Student: What is the target, and where does the binder sit?

Tutor: It is a Mycobacteriaceae protein containing an ANTAR domain. The site combines a largely hydrophobic helical surface with charged loop residues near the N-terminus. Everything said here about structures and binding comes from computation rather than measurement.

Student: The target sequence is: MTQVDRRADPDSRRVIDLAIGILMGLRGCSEGEAFDDLVDAVHETGIGPAGLAAALTHVVGGKGERVAHQSEVIRVWGHLLTTRSGLRDRDHLN

The starting binder, a nanobody, is: QVQLQESGGGLVQAGGSLRLSCTASGRTGIIDAVGWFRQAPGKEREFVATVSIYDPDTDYADSVKGRFTISRDNAKNTVYLQMNSLKPEDTAVYYCAAEVLTPRSPPGEYTYWGQGTQVTVSS

A model of the two together, with the target as the first chain:
């Protein structure tokens, strides 16, 4: 009864799960904390979770091509990308 | 915890129009879709319409296609159901319901429900 015909992209859940995994790695946090990070980003930007997740995955994947929402992803998570990926040669967080 | 509040119900003559609103509040997950359902006395609750919050997708029950339009205003956390050409058989309590994304949520499951708003269409 509560199940209805949704037109959600079947890949939407998969890309969200990938983004959660990426955030867990970048932040060194739990799955739940990474999910909350995604939720906060959705609320802050007004961009859907699949859209943000796809953009984050693409930015981290390093292909260099521009994607929708790239600037928002960099604004929200850019501090994690530059801090963890190559600007520091330490294993301590700020 | 998502809390849903319906408004806009009332009494209207057949052929008339009403617009229902569903406003979401509370700090929890992500609302991925909002649906409208209705239940007349002695009948099973039935699907009316649904809208995705972040995609342009909508869907309608056959009984309301062409007469009802679902829409959303994400800035106000509000979903609307515009009901035109109302018939006595549209008389029911109308509920909004939300599908909330969680780490393990199955797609298409509506887990949060409003209290309902009465719509009465007189002949």
């Amino acid at each position: 009864m509560t199940q209805v015909d949704r037109r959600a992209d079947p890949d939407s859940r998969r890309v969200i799960d990938l983004a959660i995994g990426i955030l867990m790695g970048l932040r060194g946090c739990s799955e739940g904390e990474a999910f909350d990070d995604l939720v906060d980003a959705v609320h802050e930007t007004g961009i859907g979770p699949a859209g943000l997740a796809a953009a984050l995955t693409h930015v981290v994947g390093g292909k260099g091509e521009r994607v929708a929402h790239q600037s928002e992803v960099i604004r929200v998570w850019g501090h994690l990308l530059t801090t963890r990926s190559g600007l520091r040669d330490r294993d301590h967080l700020n | 915890q998502v809390q849903l509040q319906e408004s806009g119900g009332g009494l209207v003559q057949a052929g008339g129009s009403l617009r229902l609103s569903c406003t979401a509040s509370g700090r929890t997950g992500i609302i991925d879709a909002v649906g409208w359902f209705r239940q007349a006395p002695g009948k099973e609750r039935e699907f009316v319409a649904t809208v995705s919050i972040y995609d342009p997708d909508t869907d309608y029950a056959d009984s309301v296609k062409g007469r009802f339009t679902i829409s959303r205003d994400n800035a106000k956390n509000t979903v609307y159901l515009q009901m035109n050409s109302l018939k006595p058989e549209d008389t029911a309590v109308y509920y909004c319901a939300a599908e909330v994304l969680t780490p393990r949520s199955p797609p298409g499951e509506y887990t949060y429900w409003g209290q309902g708003t009465q719509v009465t269409v007189s002949s």

How do they meet?

Tutor: Numbering runs sequentially along each chain, without an antibody scheme. The binder's Ile30 in CDR1, Tyr54 in CDR2 and Leu101 in CDR3 converge on the target's Pro49, while CDR3 backbone hydrogen-bonds to the target's Arg13. This is our first working design.

Student: What about glycine in place of Thr28 and leucine in place of Tyr54? Thr28, in CDR1, has no steady contact, while Tyr54 covers the target's Val42 and Gly46 through Pro49.

Tutor: The pair is predicted to be strongly deleterious, leaving no reliable pose. Leucine may be too small to cover that loop, though glycine could also loosen CDR1.

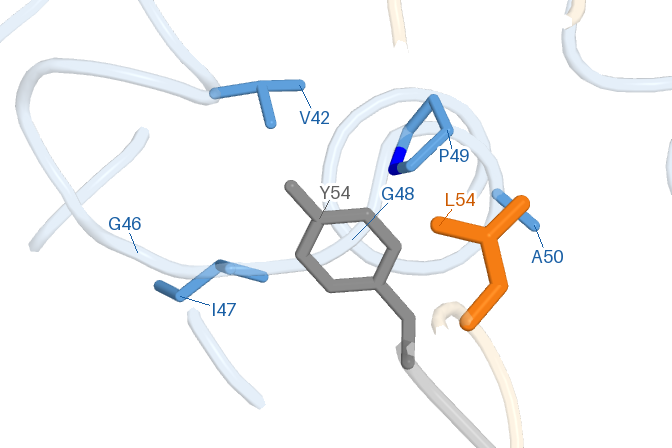
Leucine in place of Tyr54, laid onto the earlier pose near target Val42 and Gly46 to Ala50, with the old side chain gray, the new orange and target residues blue. Here and below, any dashes link polar atoms that lie close in one sampled model; the text goes by what most predictions agree on, which may be fewer bonds.

Student: And leucine in place of Asp32, with glutamate in place of Ser52? Asp32, in CDR1, grazes the target's Arg6, and Ser52, in CDR2, has no regular partner.

Tutor: By the model, this variant is more likely to bind, and it becomes the working design. Leu32 packs against target Pro49, and Glu52 brushes target Arg6. Extra hydrophobic contact and an acid near a basic loop could each help.

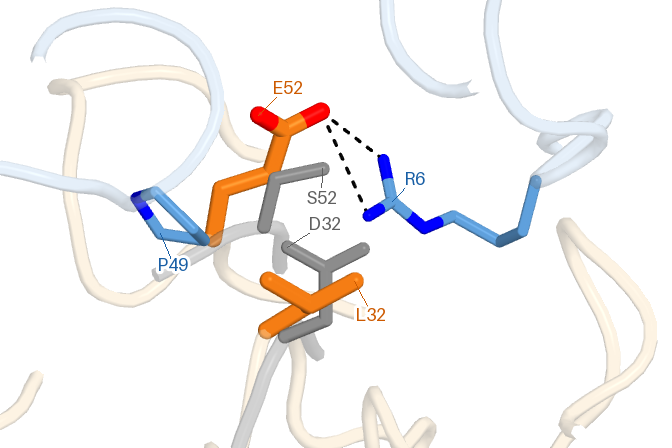
Leucine in place of Asp32 and glutamate in place of Ser52, with target Arg6 and Pro49.

Student: Suppose we put arginine in place of Leu32, which rests on target Pro49?

Tutor: That is much less likely to bind, by the model, and no trustworthy pose emerges. A long, charged side chain probably suits this nonpolar spot poorly.

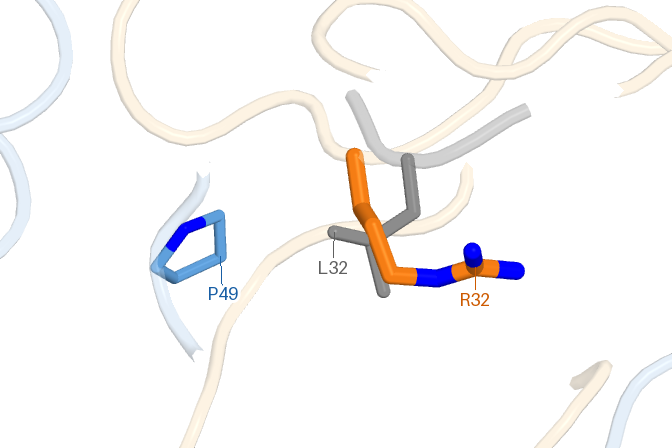
Arginine in place of Leu32, with target Pro49.

Student: In CDR3, what about leucine in place of Glu99 and glycine in place of Thr102? Glu99 forms a salt bridge with target Arg6, and Thr102's backbone bonds to target Arg13.

Tutor: The prediction is deleterious. Leu99 only skims Arg6, while Gly102 keeps the backbone bond. The binder's Arg27 gains a salt bridge with target Asp40, and its Tyr54 leaves target Gly46. Losing the Arg6 bridge or making the loop more flexible could explain the decline.

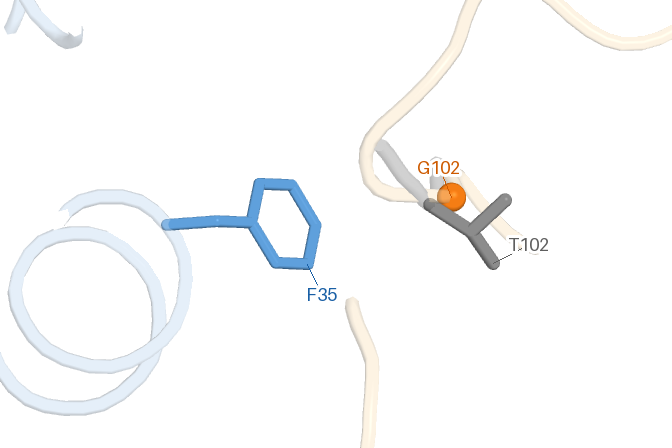
Glycine in place of Thr102, with target Phe35.

Student: How does leucine in place of Ile30 fare? The isoleucine touches target Val39, Val42 and Pro49.

Tutor: It is predicted to be deleterious. Leucine keeps Val39 and reaches target Phe35, but gives up Val42 and Pro49. The two side chains are isomers, so branching position probably matters here.

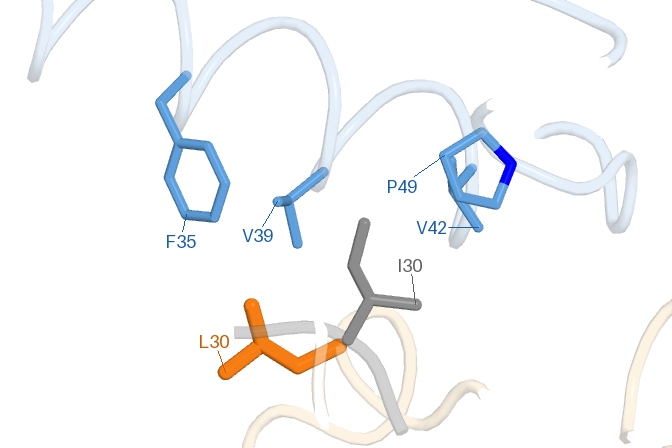
Leucine in place of Ile30, with target Phe35, Val39, Val42 and Pro49.

Student: Consider histidine in place of Arg104 and arginine in place of Ser105, both in CDR3. Arg104 makes a salt bridge with target Glu31, and Ser105 hydrogen-bonds to target Arg13.

Tutor: Together they are predicted to be neutral, so the working design stays. His104 grazes Arg13, and Arg105 lies against it despite their like charges. The binder's Ile30 gains target His43, while its Tyr54 loses target Gly46. Either the old polar contacts add little, or gains offset losses.

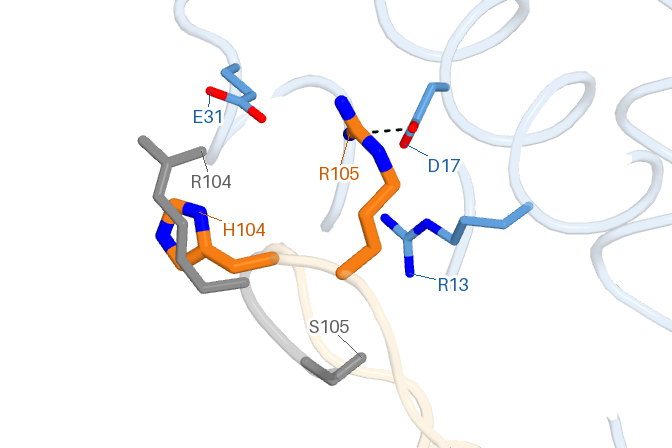
Histidine in place of Arg104 and arginine in place of Ser105, with target Arg13, Asp17 and Glu31.

Student: What of histidine in place of Tyr54 and phenylalanine in place of Leu101? Tyr54 lies over the target's loop ending at Pro49, and Leu101 meets target Arg13, Ile16, Phe35 and Pro49.

Tutor: The model finds this far less likely to bind and settles on no dependable pose. Histidine offers a smaller, more polar ring, and phenylalanine may crowd an enclosed position. Both variants replacing Tyr54 lose the pose, but each carries a second substitution.

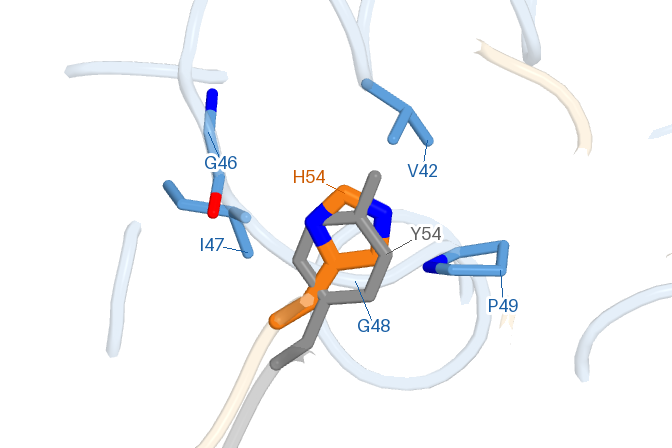
Histidine in place of Tyr54, with target Val42 and Gly46 to Pro49.

Student: And leucine in place of Pro103? This CDR3 proline touches target Phe35, and its backbone bonds to target Arg13.

Tutor: That substitution is predicted to be beneficial and joins the working design. Leucine keeps both contacts and also packs against target Glu31. Its longer reach probably covers more of the helix.

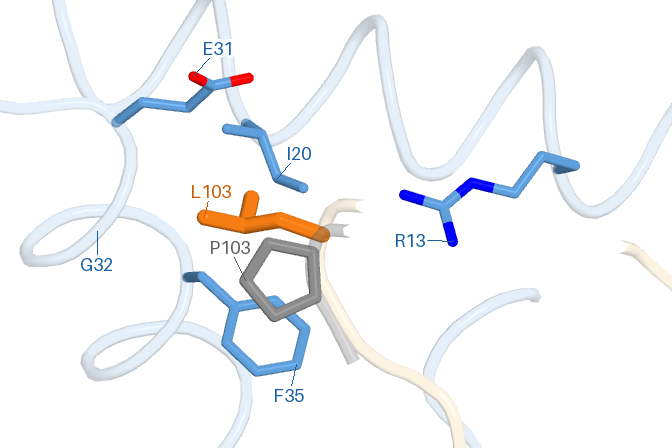
Leucine in place of Pro103, with target Arg13, Ile20, Glu31, Gly32 and Phe35.

Student: What about phenylalanine in place of Arg27 in CDR1, and isoleucine in place of Pro106 in CDR3? Neither old residue holds a steady contact.

Tutor: This variant is more likely to bind, by the model, and both substitutions are carried forward. Neither new residue makes a lasting contact either. Backbone hydrogen bonds appear from the binder's Gly29 to target His43 and from its Ser105 to target Arg13, while its Tyr110 leaves target Arg6. The effect may be indirect, through loop shape, and cannot be assigned to one substitution.

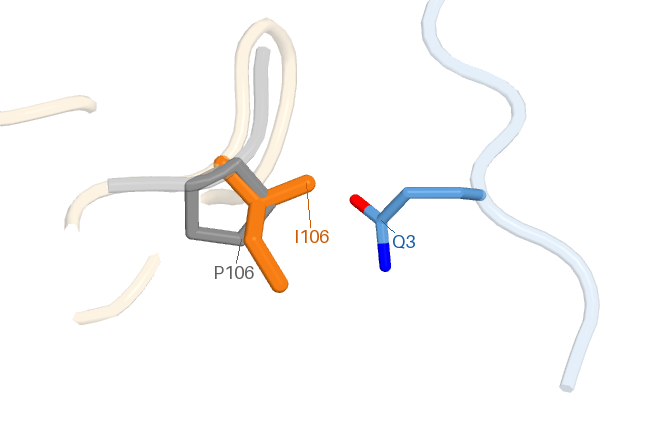
Isoleucine in place of Pro106, with target Gln3.

Student: Take tryptophan in place of Glu52 and glutamate in place of Ser105. Glu52 now forms a salt bridge with target Arg7, and Ser105 bonds twice to target Arg13.

Tutor: The prediction is strongly deleterious. The pose moves, and both new residues merely brush those arginines. The binder's Arg104 regains target Glu31, but its Gly29 loses target His43 and its Pro107 loses Arg13. Since an earlier variant tolerates replacing Ser105, the lost Arg7 bridge is a plausible cause, though glutamate at 105 may contribute.

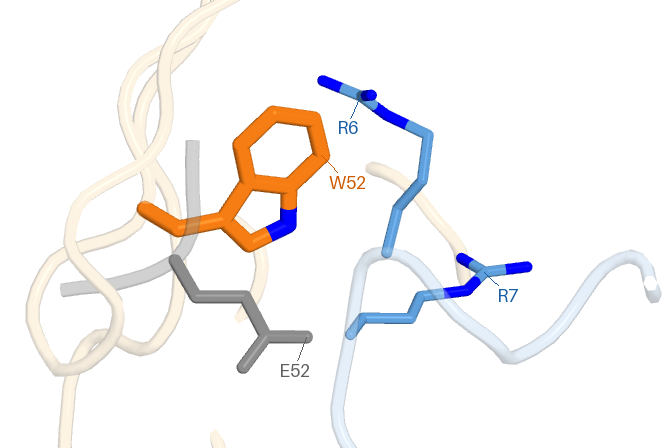
Tryptophan in place of Glu52, with target Arg6 and Arg7.

Student: What about valine in place of Ile30, against target Val39, Val42 and Pro49?

Tutor: Valine is predicted to be neutral, and isoleucine stays. All those contacts persist, although the binder's Ser105 loses its backbone bond to target Arg13. Unlike leucine, valine shares isoleucine's branch at the beta carbon, which probably preserves the fit.

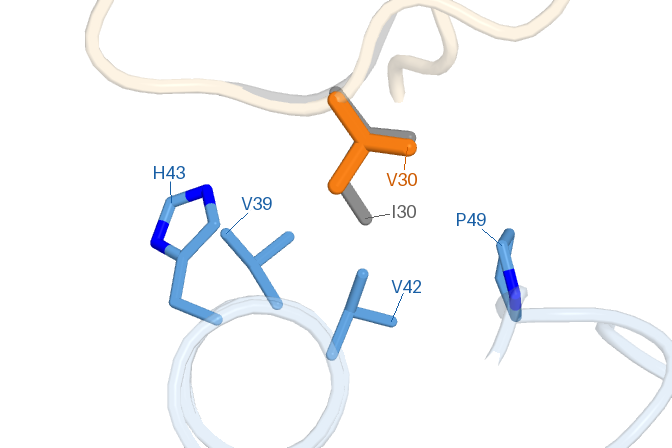
Valine in place of Ile30, with target Val39, Val42, His43 and Pro49.

Student: And tyrosine in place of Leu32, with aspartate in place of Thr50? Leu32 contacts target Pro49, and Thr50, in CDR2, lies against target Arg7.

Tutor: By the model, binding becomes less likely. Tyr32 still meets Pro49, and Asp50 forms a salt bridge with target Arg6, but the pose shifts and the binder's Ser105 loses its backbone bond. A new salt bridge apparently does not guarantee a gain.

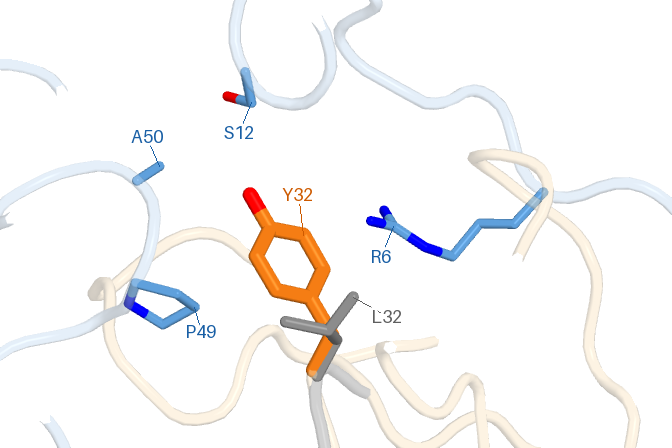
Tyrosine in place of Leu32, with target Arg6, Ser12, Pro49 and Ala50.

Student: What does tyrosine in place of Leu32 do alone, at that Pro49 contact?

Tutor: It too is predicted to be deleterious, so the decline does not require Asp50. The ring retains Pro49, and the binder's Ser105 again loses its backbone bond. That bond also disappears in the neutral valine variant, so tyrosine's bulk or hydroxyl seems a better explanation.

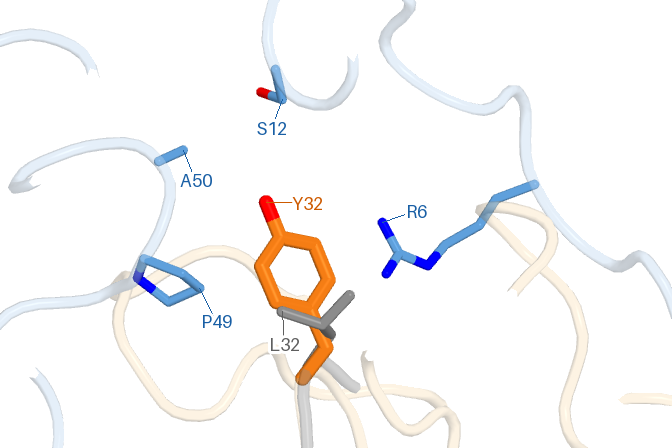
Tyrosine alone in place of Leu32, with target Arg6, Ser12, Pro49 and Ala50.

Student: Then phenylalanine in place of Leu32, beside the same target proline?

Tutor: The model again finds binding less likely. Phe32 touches Pro49, but the binder shifts and drops the same Ser105 bond. With no hydroxyl present, this suggests the rigid ring itself fits less well than leucine.

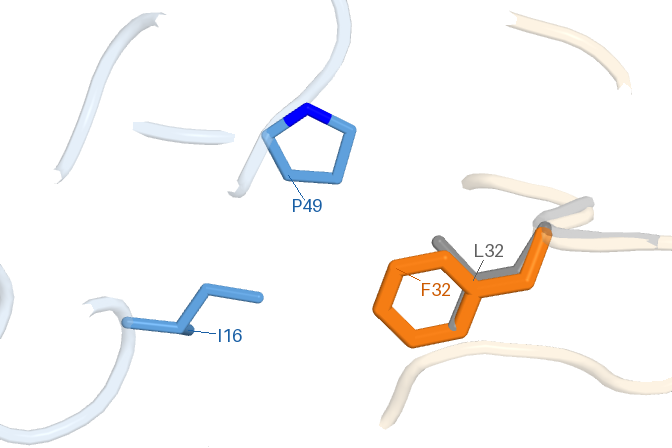
Phenylalanine in place of Leu32, with target Ile16 and Pro49.

Student: What about aspartate in place of Leu32 and proline in place of Leu103, the starting residues? Leu32 meets target Pro49, while Leu103 meets target Glu31 and Phe35 and bonds to Arg13.

Tutor: The reversal is predicted to be deleterious. Asp32 hardly reaches Pro49, Pro103 keeps Phe35 and Arg13 but loses Glu31, and the binder's Ser105 backbone bond goes. Reduced packing is the likely cost, consistent with the earlier gains.

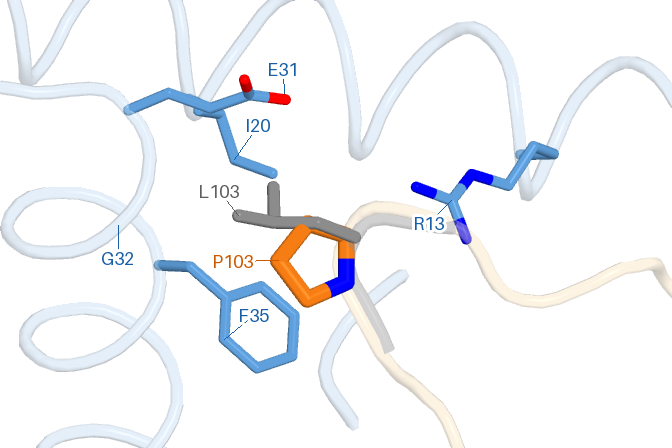
Proline in place of Leu103, with target Arg13, Ile20, Glu31, Gly32 and Phe35.

Student: And serine in place of Leu103, with methionine in place of Glu109? Leu103 has those same partners, while Glu109, in CDR3, grazes target Gln3 and Asp5.

Tutor: This variant is far less likely to bind, by the model. Ser103 keeps Phe35 and Arg13 but loses Glu31, and Met109 just skims Gln3. The pose shifts and the binder's Glu52 pairs with target Arg6. Its Leu101 leaves target Ile16, and its Gly29 and Ser105 lose their backbone bonds. A small polar residue at 103 probably supports CDR3 poorly, though methionine may share responsibility.

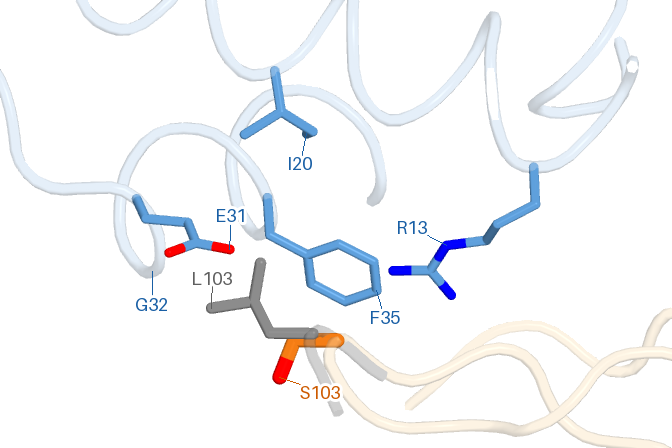
Serine in place of Leu103, with target Arg13, Ile20, Glu31, Gly32 and Phe35.

Student: Which design comes out best overall?

Tutor: The working design with Phe27, Leu32, Glu52, Leu103 and Ile106. It has a confidently modelled interface and is predicted to be far more likely to bind than the start.

Its sequence is: QVQLQESGGGLVQAGGSLRLSCTASGFTGIILAVGWFRQAPGKEREFVATVEIYDPDTDYADSVKGRFTISRDNAKNTVYLQMNSLKPEDTAVYYCAAEVLTLRSIPGEYTYWGQGTQVTVSS

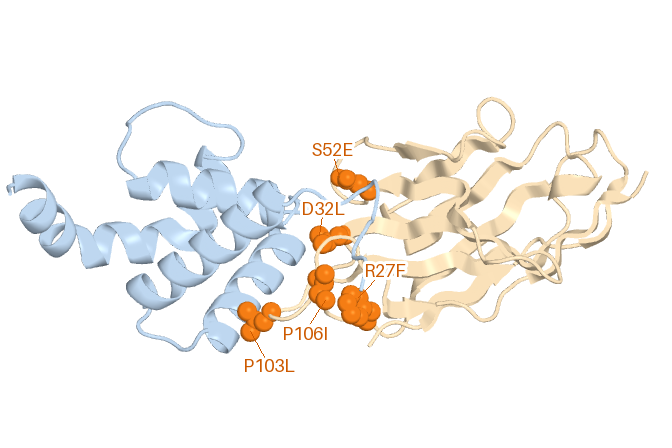
The final complex, with the target pale blue, the binder pale orange and side chains that differ from the start as orange spheres.

Student: So what does this target want from a binder?

Tutor: The predictions favor closely fitted hydrophobic side chains around the target's Phe35, Val39, Val42 and Pro49. On the binder, that means isoleucine or valine at 30 and leucine at 32 and 103. They also favor keeping Tyr54 and Leu101, although those are only replaced in pairs of substitutions.

Around this core, the favored design places Glu52 against target Arg7, with backbone hydrogen bonds from CDR1 to target His43 and from CDR3 to target Arg13. Phe27 and Ile106 appear helpful as a pair, without steady contacts of their own.

The predictions argue against leucine at 30 and charged or aromatic residues at 32. More tentatively, they disfavor shrinking 54 or 103, enlarging 101, and removing the acids at 52 and 99.